Side chains at the interface of a minibinder and a nuclear transport factor 2 family protein

The surface covered by the binder combines a short helix, several strands, their connecting loops and the end of the target chain. It mixes exposed hydrophobic side chains with acidic patches. The target is a nuclear transport factor 2 family protein from Actinomycetes, and the binder is a 79-residue minibinder that meets it with two helices.

Target sequence: MTDRSAVEDLANRYSLAYDTADLDGIEAAFTEDATFSMKIAGNDPMSFGPRAAIMDLMRNSLSSQTDQRRHVNSNLIVEGTEDGVTRTKHYLTLLATEDGQISLLSAGLYSAEIVEEGGTLRFRKLHLDLDKAY

Starting binder sequence: QEELEERLERARRDFERFMDNMRRRIEELEERIRNGGGDLPELRRRLKRMRRFREAMYGAFQSVLERLREELRRRREES

Backbone model:
């Protein structure tokens, strides 16, 4: 049975891994066949998959940043589990700190498909609707 | 093989559209800064972030395209 606390922990571990440049932690959050996609207001949606392509995105993103990011997860809804796949939604508040300034960089909605592999939960799909392009 | 070729061409077009849109947004911000509008330090921080984000997306998309090209080459060699 998929536990709400375990779902929250997965989402939070993923966000912490990104915010601390922990590439191994990011990779562990996804299944090998996972897709990550995003829709940024004013742009066509973009998709990355499988996990190796997601990691290319993450490496490029992390290597180009000069700020400290805080991906704050909230408002989790566990919509249900069907055929071993748990579907969820939660909010993102994205903060950035640079040169002593904290800025609200964006806000968004995560939609996810989560599965259990070897006793741990991983994203099979993670989609982010961002309200604002930086 | 044919499906993979279509995926590669679609990915290329989607990438180009995304990069062009980001370029236009950057140009608009540059013009606002030149015209002295608004909070210049905030606009300059935003410009820096947009440029870095565009750079990161370029790198990520080149990696995706290379993976698709390699897969297509491998399938052609096997047939």
């Amino acid at each position: 049975m998929t536990d709400r606390s375990a779902v929250e922990d997965l989402a939070n571990r993923y966000s912490l891994a990104y915010d601390t440049a922990d590439l191994d932690g990011i990779e562990a959050a996804f299944t090998e066949d996972a897709t990550f996609s995003m829709k940024i207001a004013g742009n066509d949606p973009m998709s990355f998959g499988p996990r190796a392509a997601i990691m290319d995105l993450m490496r490029n993103s992390l290597s180009s940043q000069t700020d400290q990011r805080r991906h704050v997860n909230s408002n989790l809804i566990v919509e249900g589990t069907e055929d071993g796949v748990t579907r969820t939604k939660h909010y993102l508040t994205l903060l950035a700190t640079e040169d002593g300034q904290i800025s609200l960089l964006s806000a968004g909605l995560y939609s996810a498909e989560i599965v259990e592999e070897g006793g741990t939960l991983r994203f099979r799909k993670l989609h982010l609707d961002l309200d604002k392009a930086y | 093989q044919e499906e993979l070729e279509e995926r590669l061409e679609r990915a290329r077009r989607d990438f180009e559209r995304f990069m062009d849109n980001m370029r236009r947004r950057i140009e608009e911000l540059e013009e606002r800064i030149r015209n002295g509008g608004g909070d210049l330090p905030e606009l300059r921080r935003r410009l820096k972030r947009m440029r870095r984000f565009r750079e990161a997306m370029y790198g990520a998309f080149q990696s995706v395209l290379e993976r698709l090209r390699e897969e297509l080459r491998r399938r052609r060699e096997e047939s």

Every structure here is modelled, and every verdict on binding is a prediction drawn from the modelled interface, not a measurement. Each variant is compared with the parent sequence, the best design so far, and replaces it only by improving on it. Mutations are always in the binder, and the residues they contact belong to the target.

The first variant combines F18Y and A60G. Phe18, in helix 1, packs against target Asn43 and Met46, while Ala60, in helix 2, rests on target Leu57. With these mutations, the complex is predicted to form less readily. Tyr18 keeps both partners, but Gly60 only grazes the surface. Glycine may cost both packing and helix stability.

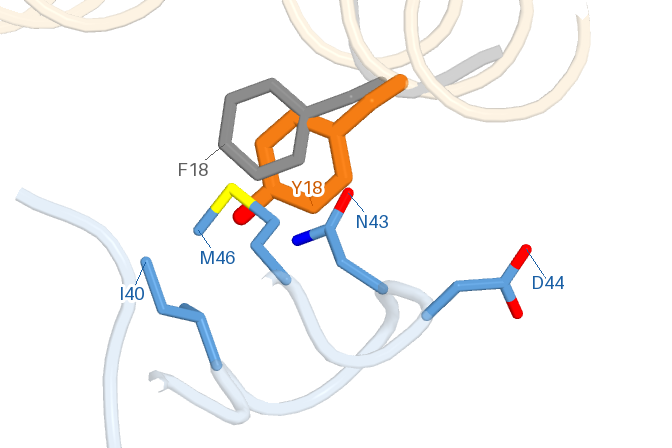
F18Y near target Ile40, Asn43, Asp44 and Met46, with the old side chain gray, the new one orange and target residues blue. In every panel, a dashed line is a polar contact in that particular model; the text follows the consensus of the predictions, so the two can differ.

R49L and R67H replace two helix 2 arginines. Arg49 pairs with target Asp67 and packs on Leu105; Arg67 pairs with target Asp56 and packs on Ala52. Against the parent sequence, the prediction is worse. Both replacements make only faint contact, and the two lost salt bridges are the likely cost.

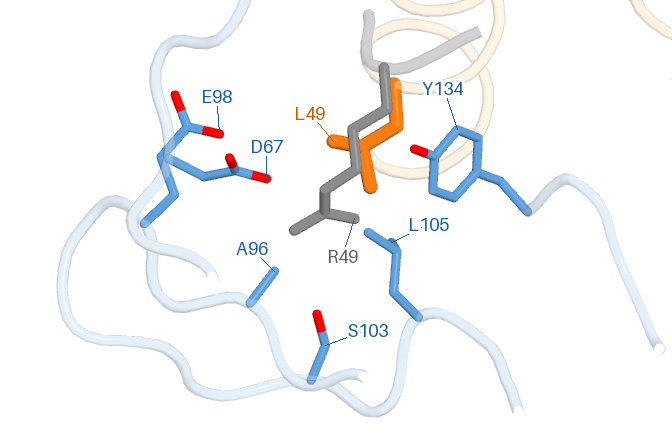
R49L near target Asp67, Glu98 and Leu105.

R52N and A60S alter helix 2 residues that lie against target Thr66 and Leu57, respectively. This variant's predicted binding is stronger than the parent's. Asn52 hydrogen-bonds to the backbone of target Ser64, while Ser60 packs on target Phe48 and Leu57 and hydrogen-bonds to Asn60. Compact polar groups seem to suit these sites, and both mutations are carried forward.

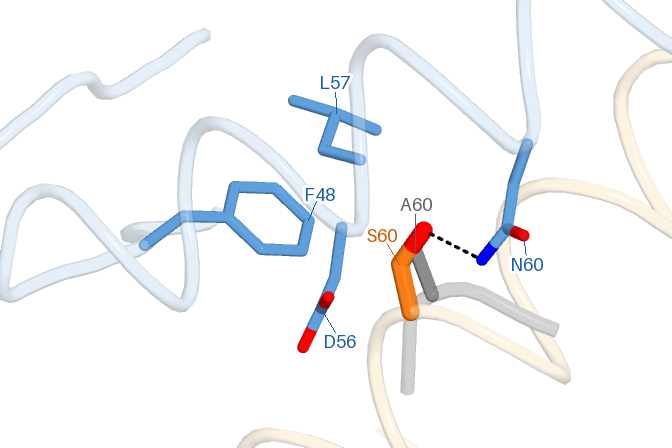
A60S near target Phe48, Leu57 and Asn60.

F18M changes the ring lying on target Asn43 and Met46, and E42R changes a helix 2 residue that skims target Ser103. Relative to the parent, this variant is predicted to bind far worse. Met18 retains only Met46, and Arg42 finds no steady partner. A flexible chain may cover this loop less well than a ring.

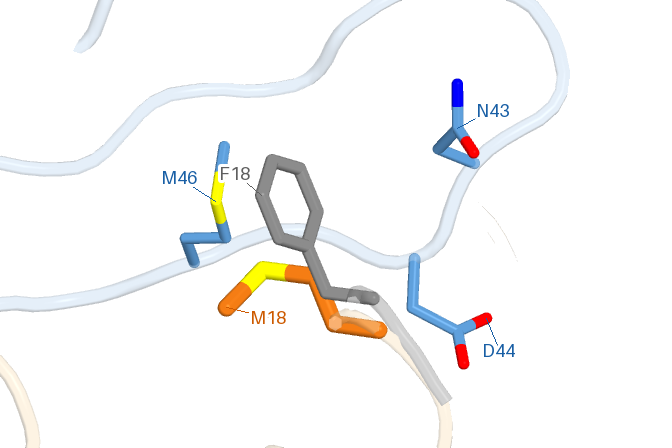
F18M near target Asn43, Asp44 and Met46.

F18L changes the same ring, and S60V replaces the serine bonded to target Asn60. With the parent as baseline, the pair sharply lowers predicted affinity. Leu18 also loses target Asn43, while Val60 keeps its packing but cannot hydrogen-bond. Binder Asn21 loses its bond to target Gly42 as well, suggesting a looser hold on the loop.

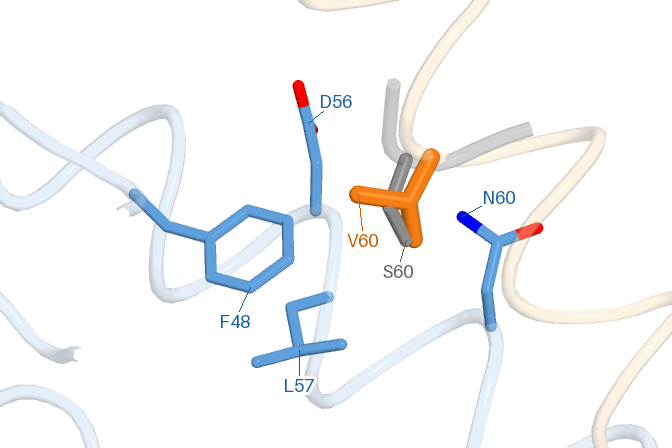
S60V near target Phe48, Leu57 and Asn60.

Next come D14H and V64W. Asp14, in helix 1, sits near the like charge of target Asp44, and Val64, in helix 2, packs on target Phe48. The modelled complex now forms more readily. His14 packs on Asp44 and hydrogen-bonds to the backbone of target Pro45; Trp64 stays on Phe48 and bonds to the backbone of target Gly49. Relieved repulsion and new hydrogen bonds plausibly outweigh the packing lost at binder Phe61. Both mutations join the parent sequence.

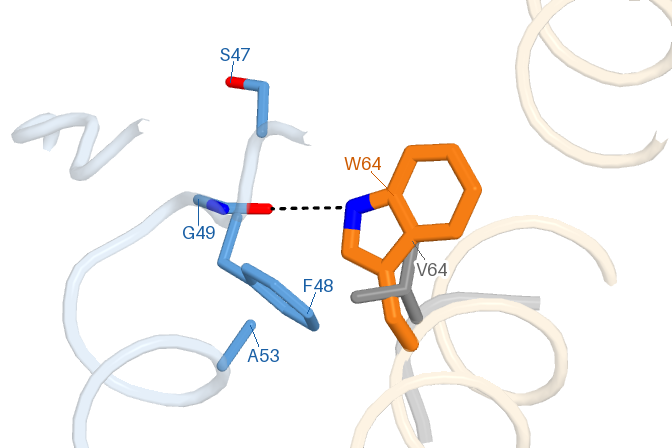
V64W near target Phe48, Gly49 and Ala53.

R17Q and R67W remove arginines paired with target Asp44 and Asp56, respectively. The computed result is far worse than the parent's. Gln17 hardly reaches the loop, and Trp67 rests on target Pro50 instead. Neither neutral side chain can replace a salt bridge, which probably explains the drop.

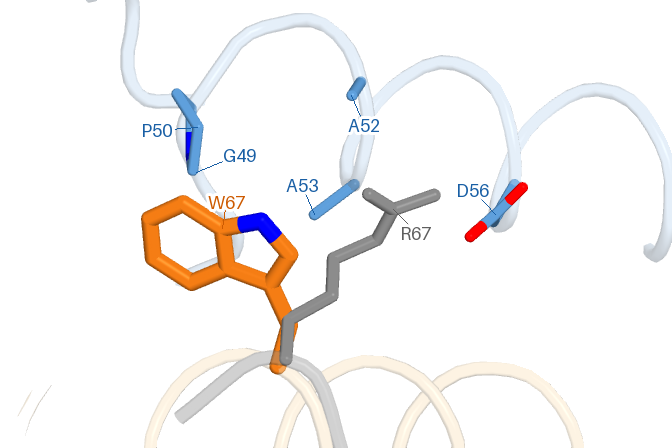
R67W near target Pro50, Ala52 and Asp56.

F18Y returns alongside A56Q. Phe18 now touches target Ile40, Asn43 and Met46, and Ala56, in helix 2, lies against target Asn60. Predicted binding is much weaker than the parent's. The model cannot place this binder reliably, so no contacts explain the result. Crowding by either larger side chain is only a possibility.

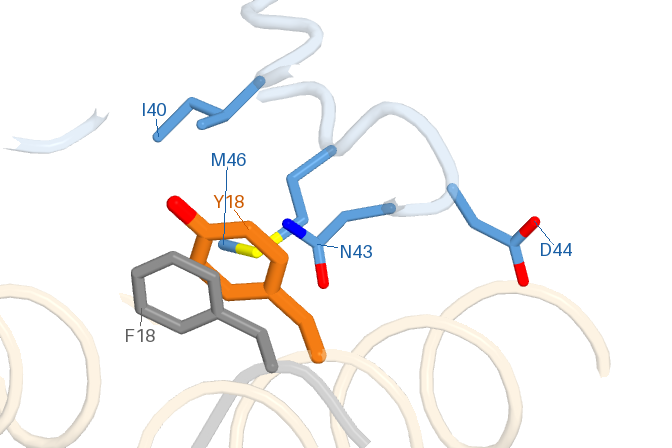
F18Y near target Ile40, Asn43 and Met46.

N21S shortens a helix 1 residue that hydrogen-bonds to target Asn43 and the Gly42 backbone, while F61M replaces a ring now just brushing target Phe48. This variant is expected to bind far worse than the parent. Ser21 keeps only the Asn43 bond, and Met61 remains marginal. Serine may be too short to bridge both partners, although Phe61 could also support the binder's fold.

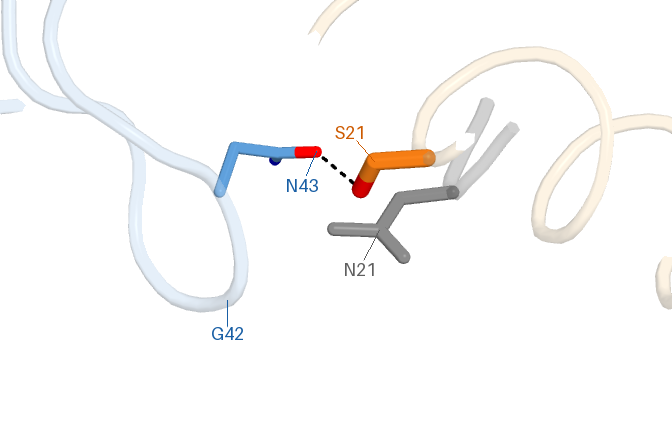
N21S near target Gly42 and Asn43.

F15K changes a helix 1 residue that grazes target Met46, and S63I changes a helix 2 residue packed on target Asp56. Together they lower predicted affinity. Lys15 has no steady partner, while Ile63 adds packing on target Phe48 and Asn60. The binder shifts, and its Asn21 loses both hydrogen bonds, so local gains may come at the expense of fit elsewhere.

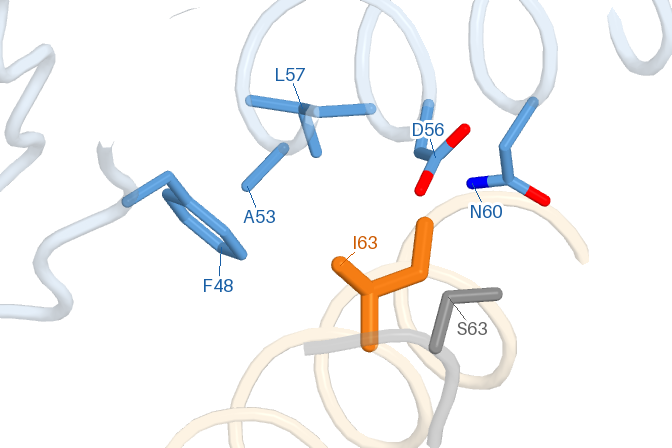
S63I near target Phe48, Asp56 and Asn60.

R49M removes an arginine now paired with both target Asp67 and Glu98, and S60Q lengthens the serine beside target Phe48, Leu57 and Asn60. The complex is predicted to form far less readily. The binder docks differently, with Met49 on target Phe48 and Gln60 at target Asn43 and Asp44. Lost charge pairing and crowding could each dislodge it.

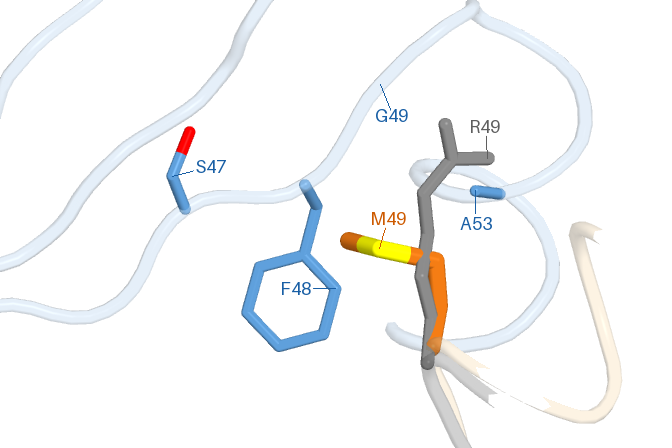
R49M near target Ser47, Phe48 and Gly49, with the old binder laid onto the new pose.

R25K, R49K and A56V come together. Arg25, in helix 1, skims target Ala133; Arg49 bridges target Asp67 and Glu98; Ala56 touches target Asn60. The prediction is about equivalent to the parent's, so the parent stays. Lys25 loses contact, Val56 adds target Ser61, and Lys49 preserves both salt bridges. Position 49 apparently needs positive charge more than arginine itself.

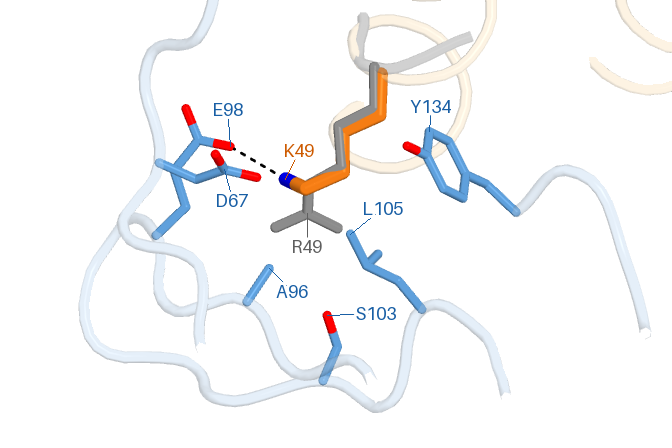
R49K near target Asp67, Glu98 and Leu105.

N21M replaces the asparagine bonded to target Gly42 and Asn43, and M57Q replaces a helix 2 methionine nestled against target Met38, Met46 and Phe48. Modelled binding is weaker than the parent's. Met21 packs on target Ile40 and Asn43 without hydrogen bonds, and Gln57 makes only glancing contacts. Each new side chain seems mismatched to the polarity of its site.

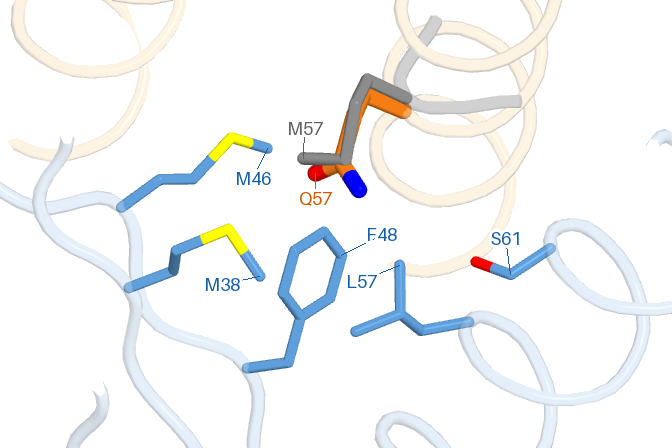
M57Q near target Met38, Met46 and Phe48.

H14Y changes the histidine bonded to the target Pro45 backbone, and M50E changes a helix 2 residue that brushes target Tyr134. Relative to the parent, the variant is predicted to bind worse. Tyr14 packs on target Asp44 and Pro45 without the hydrogen bond, and Glu50 stays peripheral. That missing bond may matter, as may binder Phe53 losing contact with Tyr134.

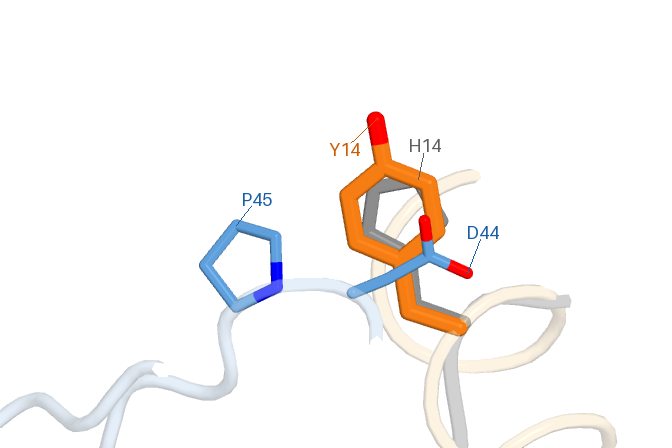
H14Y near target Asp44 and Pro45.

F15K, at the ring grazing target Met46, is now paired with R45G. Arg45, in helix 2, packs on target Glu98 and Gln101 and pairs with Asp99. Predicted affinity falls far below baseline. Neither new residue holds a contact, and binder Arg49 loses both salt bridges. Arg45 may help anchor this whole stretch, though Lys15 could share the blame.

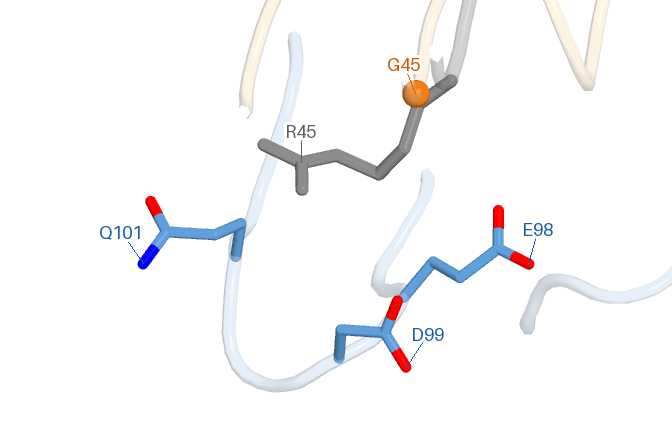
R45G near target Glu98, Asp99 and Gln101.

R25K and M50F alter residues that lightly touch target Ala133 and Tyr134, respectively. The modelled complex forms about as readily as before, and the parent stays. Lys25 again has no steady partner, while Phe50 packs on both target residues. Extra hydrophobic contact here seems to buy little.

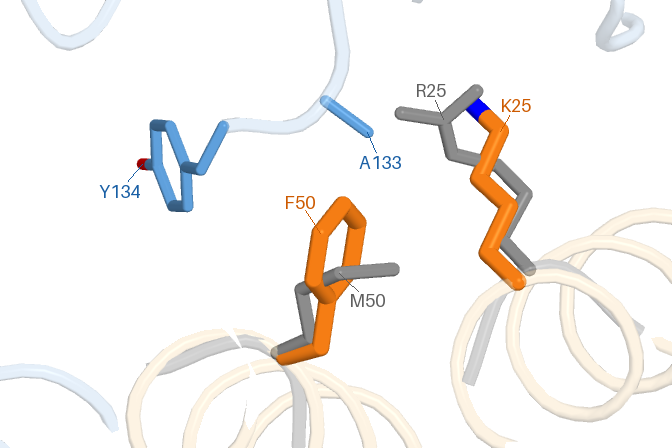
M50F and R25K near target Ala133 and Tyr134.

N21V removes the amide bonded to target Gly42 and Asn43, and R67E reverses the charge facing target Asp56. The prediction is worse than the parent's. Val21 packs on target Ile40 and Asn43, and Glu67 makes no lasting contact. Packing appears a poor substitute for the hydrogen bonds, and Asp56 probably repels the glutamate.

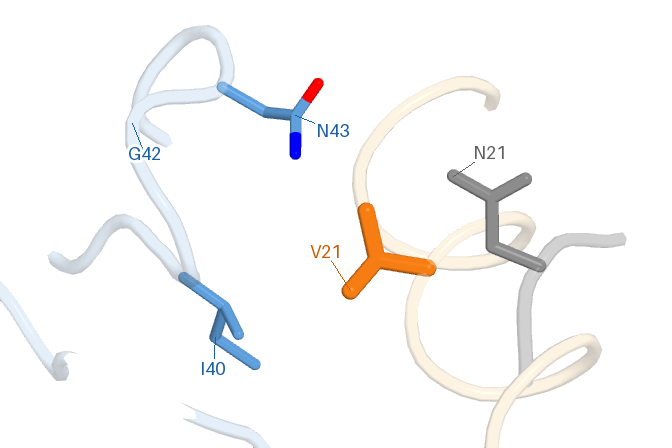
N21V near target Ile40, Gly42 and Asn43.

R7E, M22Q and M50S are combined. In helix 1, Arg7 has no steady target contact and Met22 skims target Ala133; Met50 brushes target Tyr134. Predicted binding is stronger than the parent's. Glu7 stays clear of the target, Gln22 remains marginal, and Ser50 hydrogen-bonds to the Tyr134 backbone. That bond is a plausible cause, though it is not tested alone. All three mutations are carried forward.

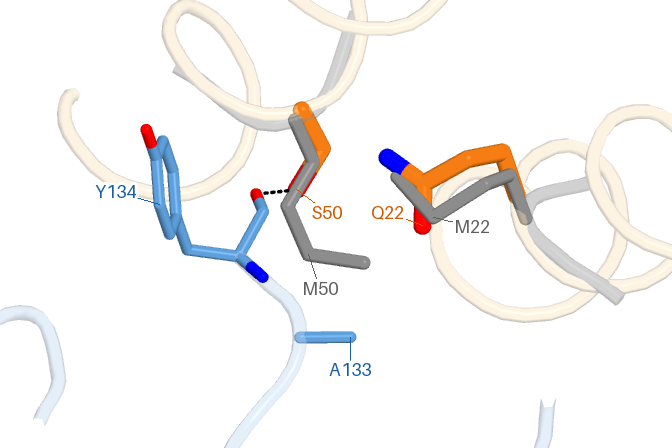
M22Q and M50S near target Ala133 and Tyr134.

R45K and R49P change the arginines paired with target Asp99 and with Asp67 and Glu98, while F61Y changes the ring grazing target Phe48. This variant is expected to bind far worse than the parent. Lys45 retains only target Gln101, Pro49 only target Leu105, and Tyr61 has no steady contact. The salt bridges at both positions vanish, and proline likely distorts helix 2.

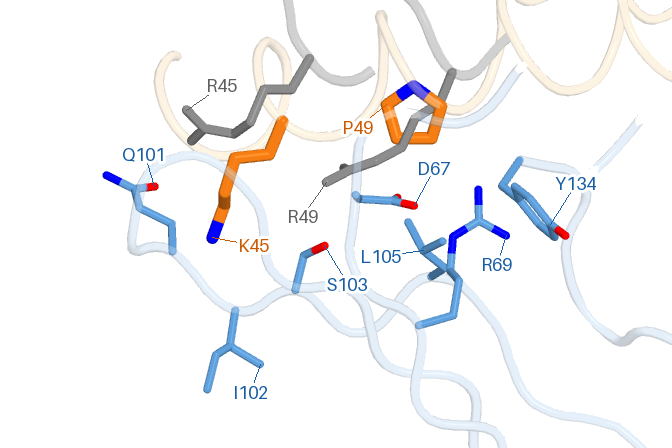
R49P and R45K near target Asp67, Gln101 and Leu105.

The best design therefore carries R7E, D14H, M22Q, M50S, R52N, A60S and V64W. It is predicted to bind far better than the starting sequence, and its interface is modelled with confidence.

Final binder sequence: QEELEEELERARRHFERFMDNQRRRIEELEERIRNGGGDLPELRRRLKRSRNFREAMYGSFQSWLERLREELRRRREES

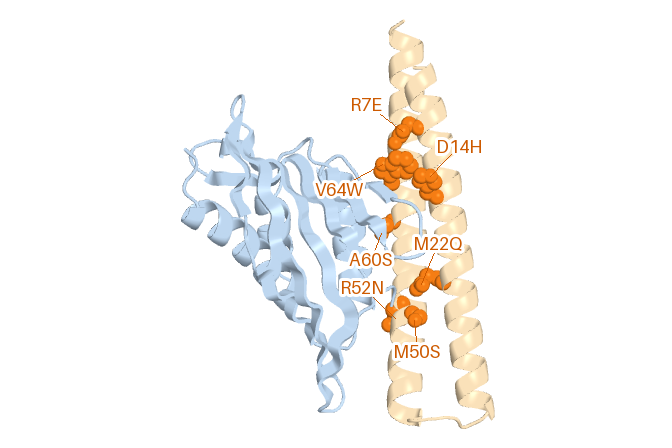
The final complex, with the target pale blue, the binder pale orange and side chains that differ from the start as orange spheres.

Because mutations arrive in groups, each position's role remains an inference. The predictions favor a hydrophobic center, with binder Phe18, Phe53, Met57 and Trp64 covering target Met38, Ile40, Met46 and Phe48. Around it they favor positive charge facing the target's acids: binder Arg17 at Asp44, Arg45 at Asp99, arginine or lysine 49 at Asp67 and Glu98, and Arg67 at Asp56.

They also favor well-placed hydrogen bonds, from binder His14, Asn21, Ser50, Asn52 and Trp64 to the target backbone, and from a small Ser60 to target Asn60. The changes to avoid, by these predictions, are removing those positive charges, trading hydrogen bonds for packing alone, replacing Phe18 or Met57, enlarging position 60, and putting glycine or proline into helix 2.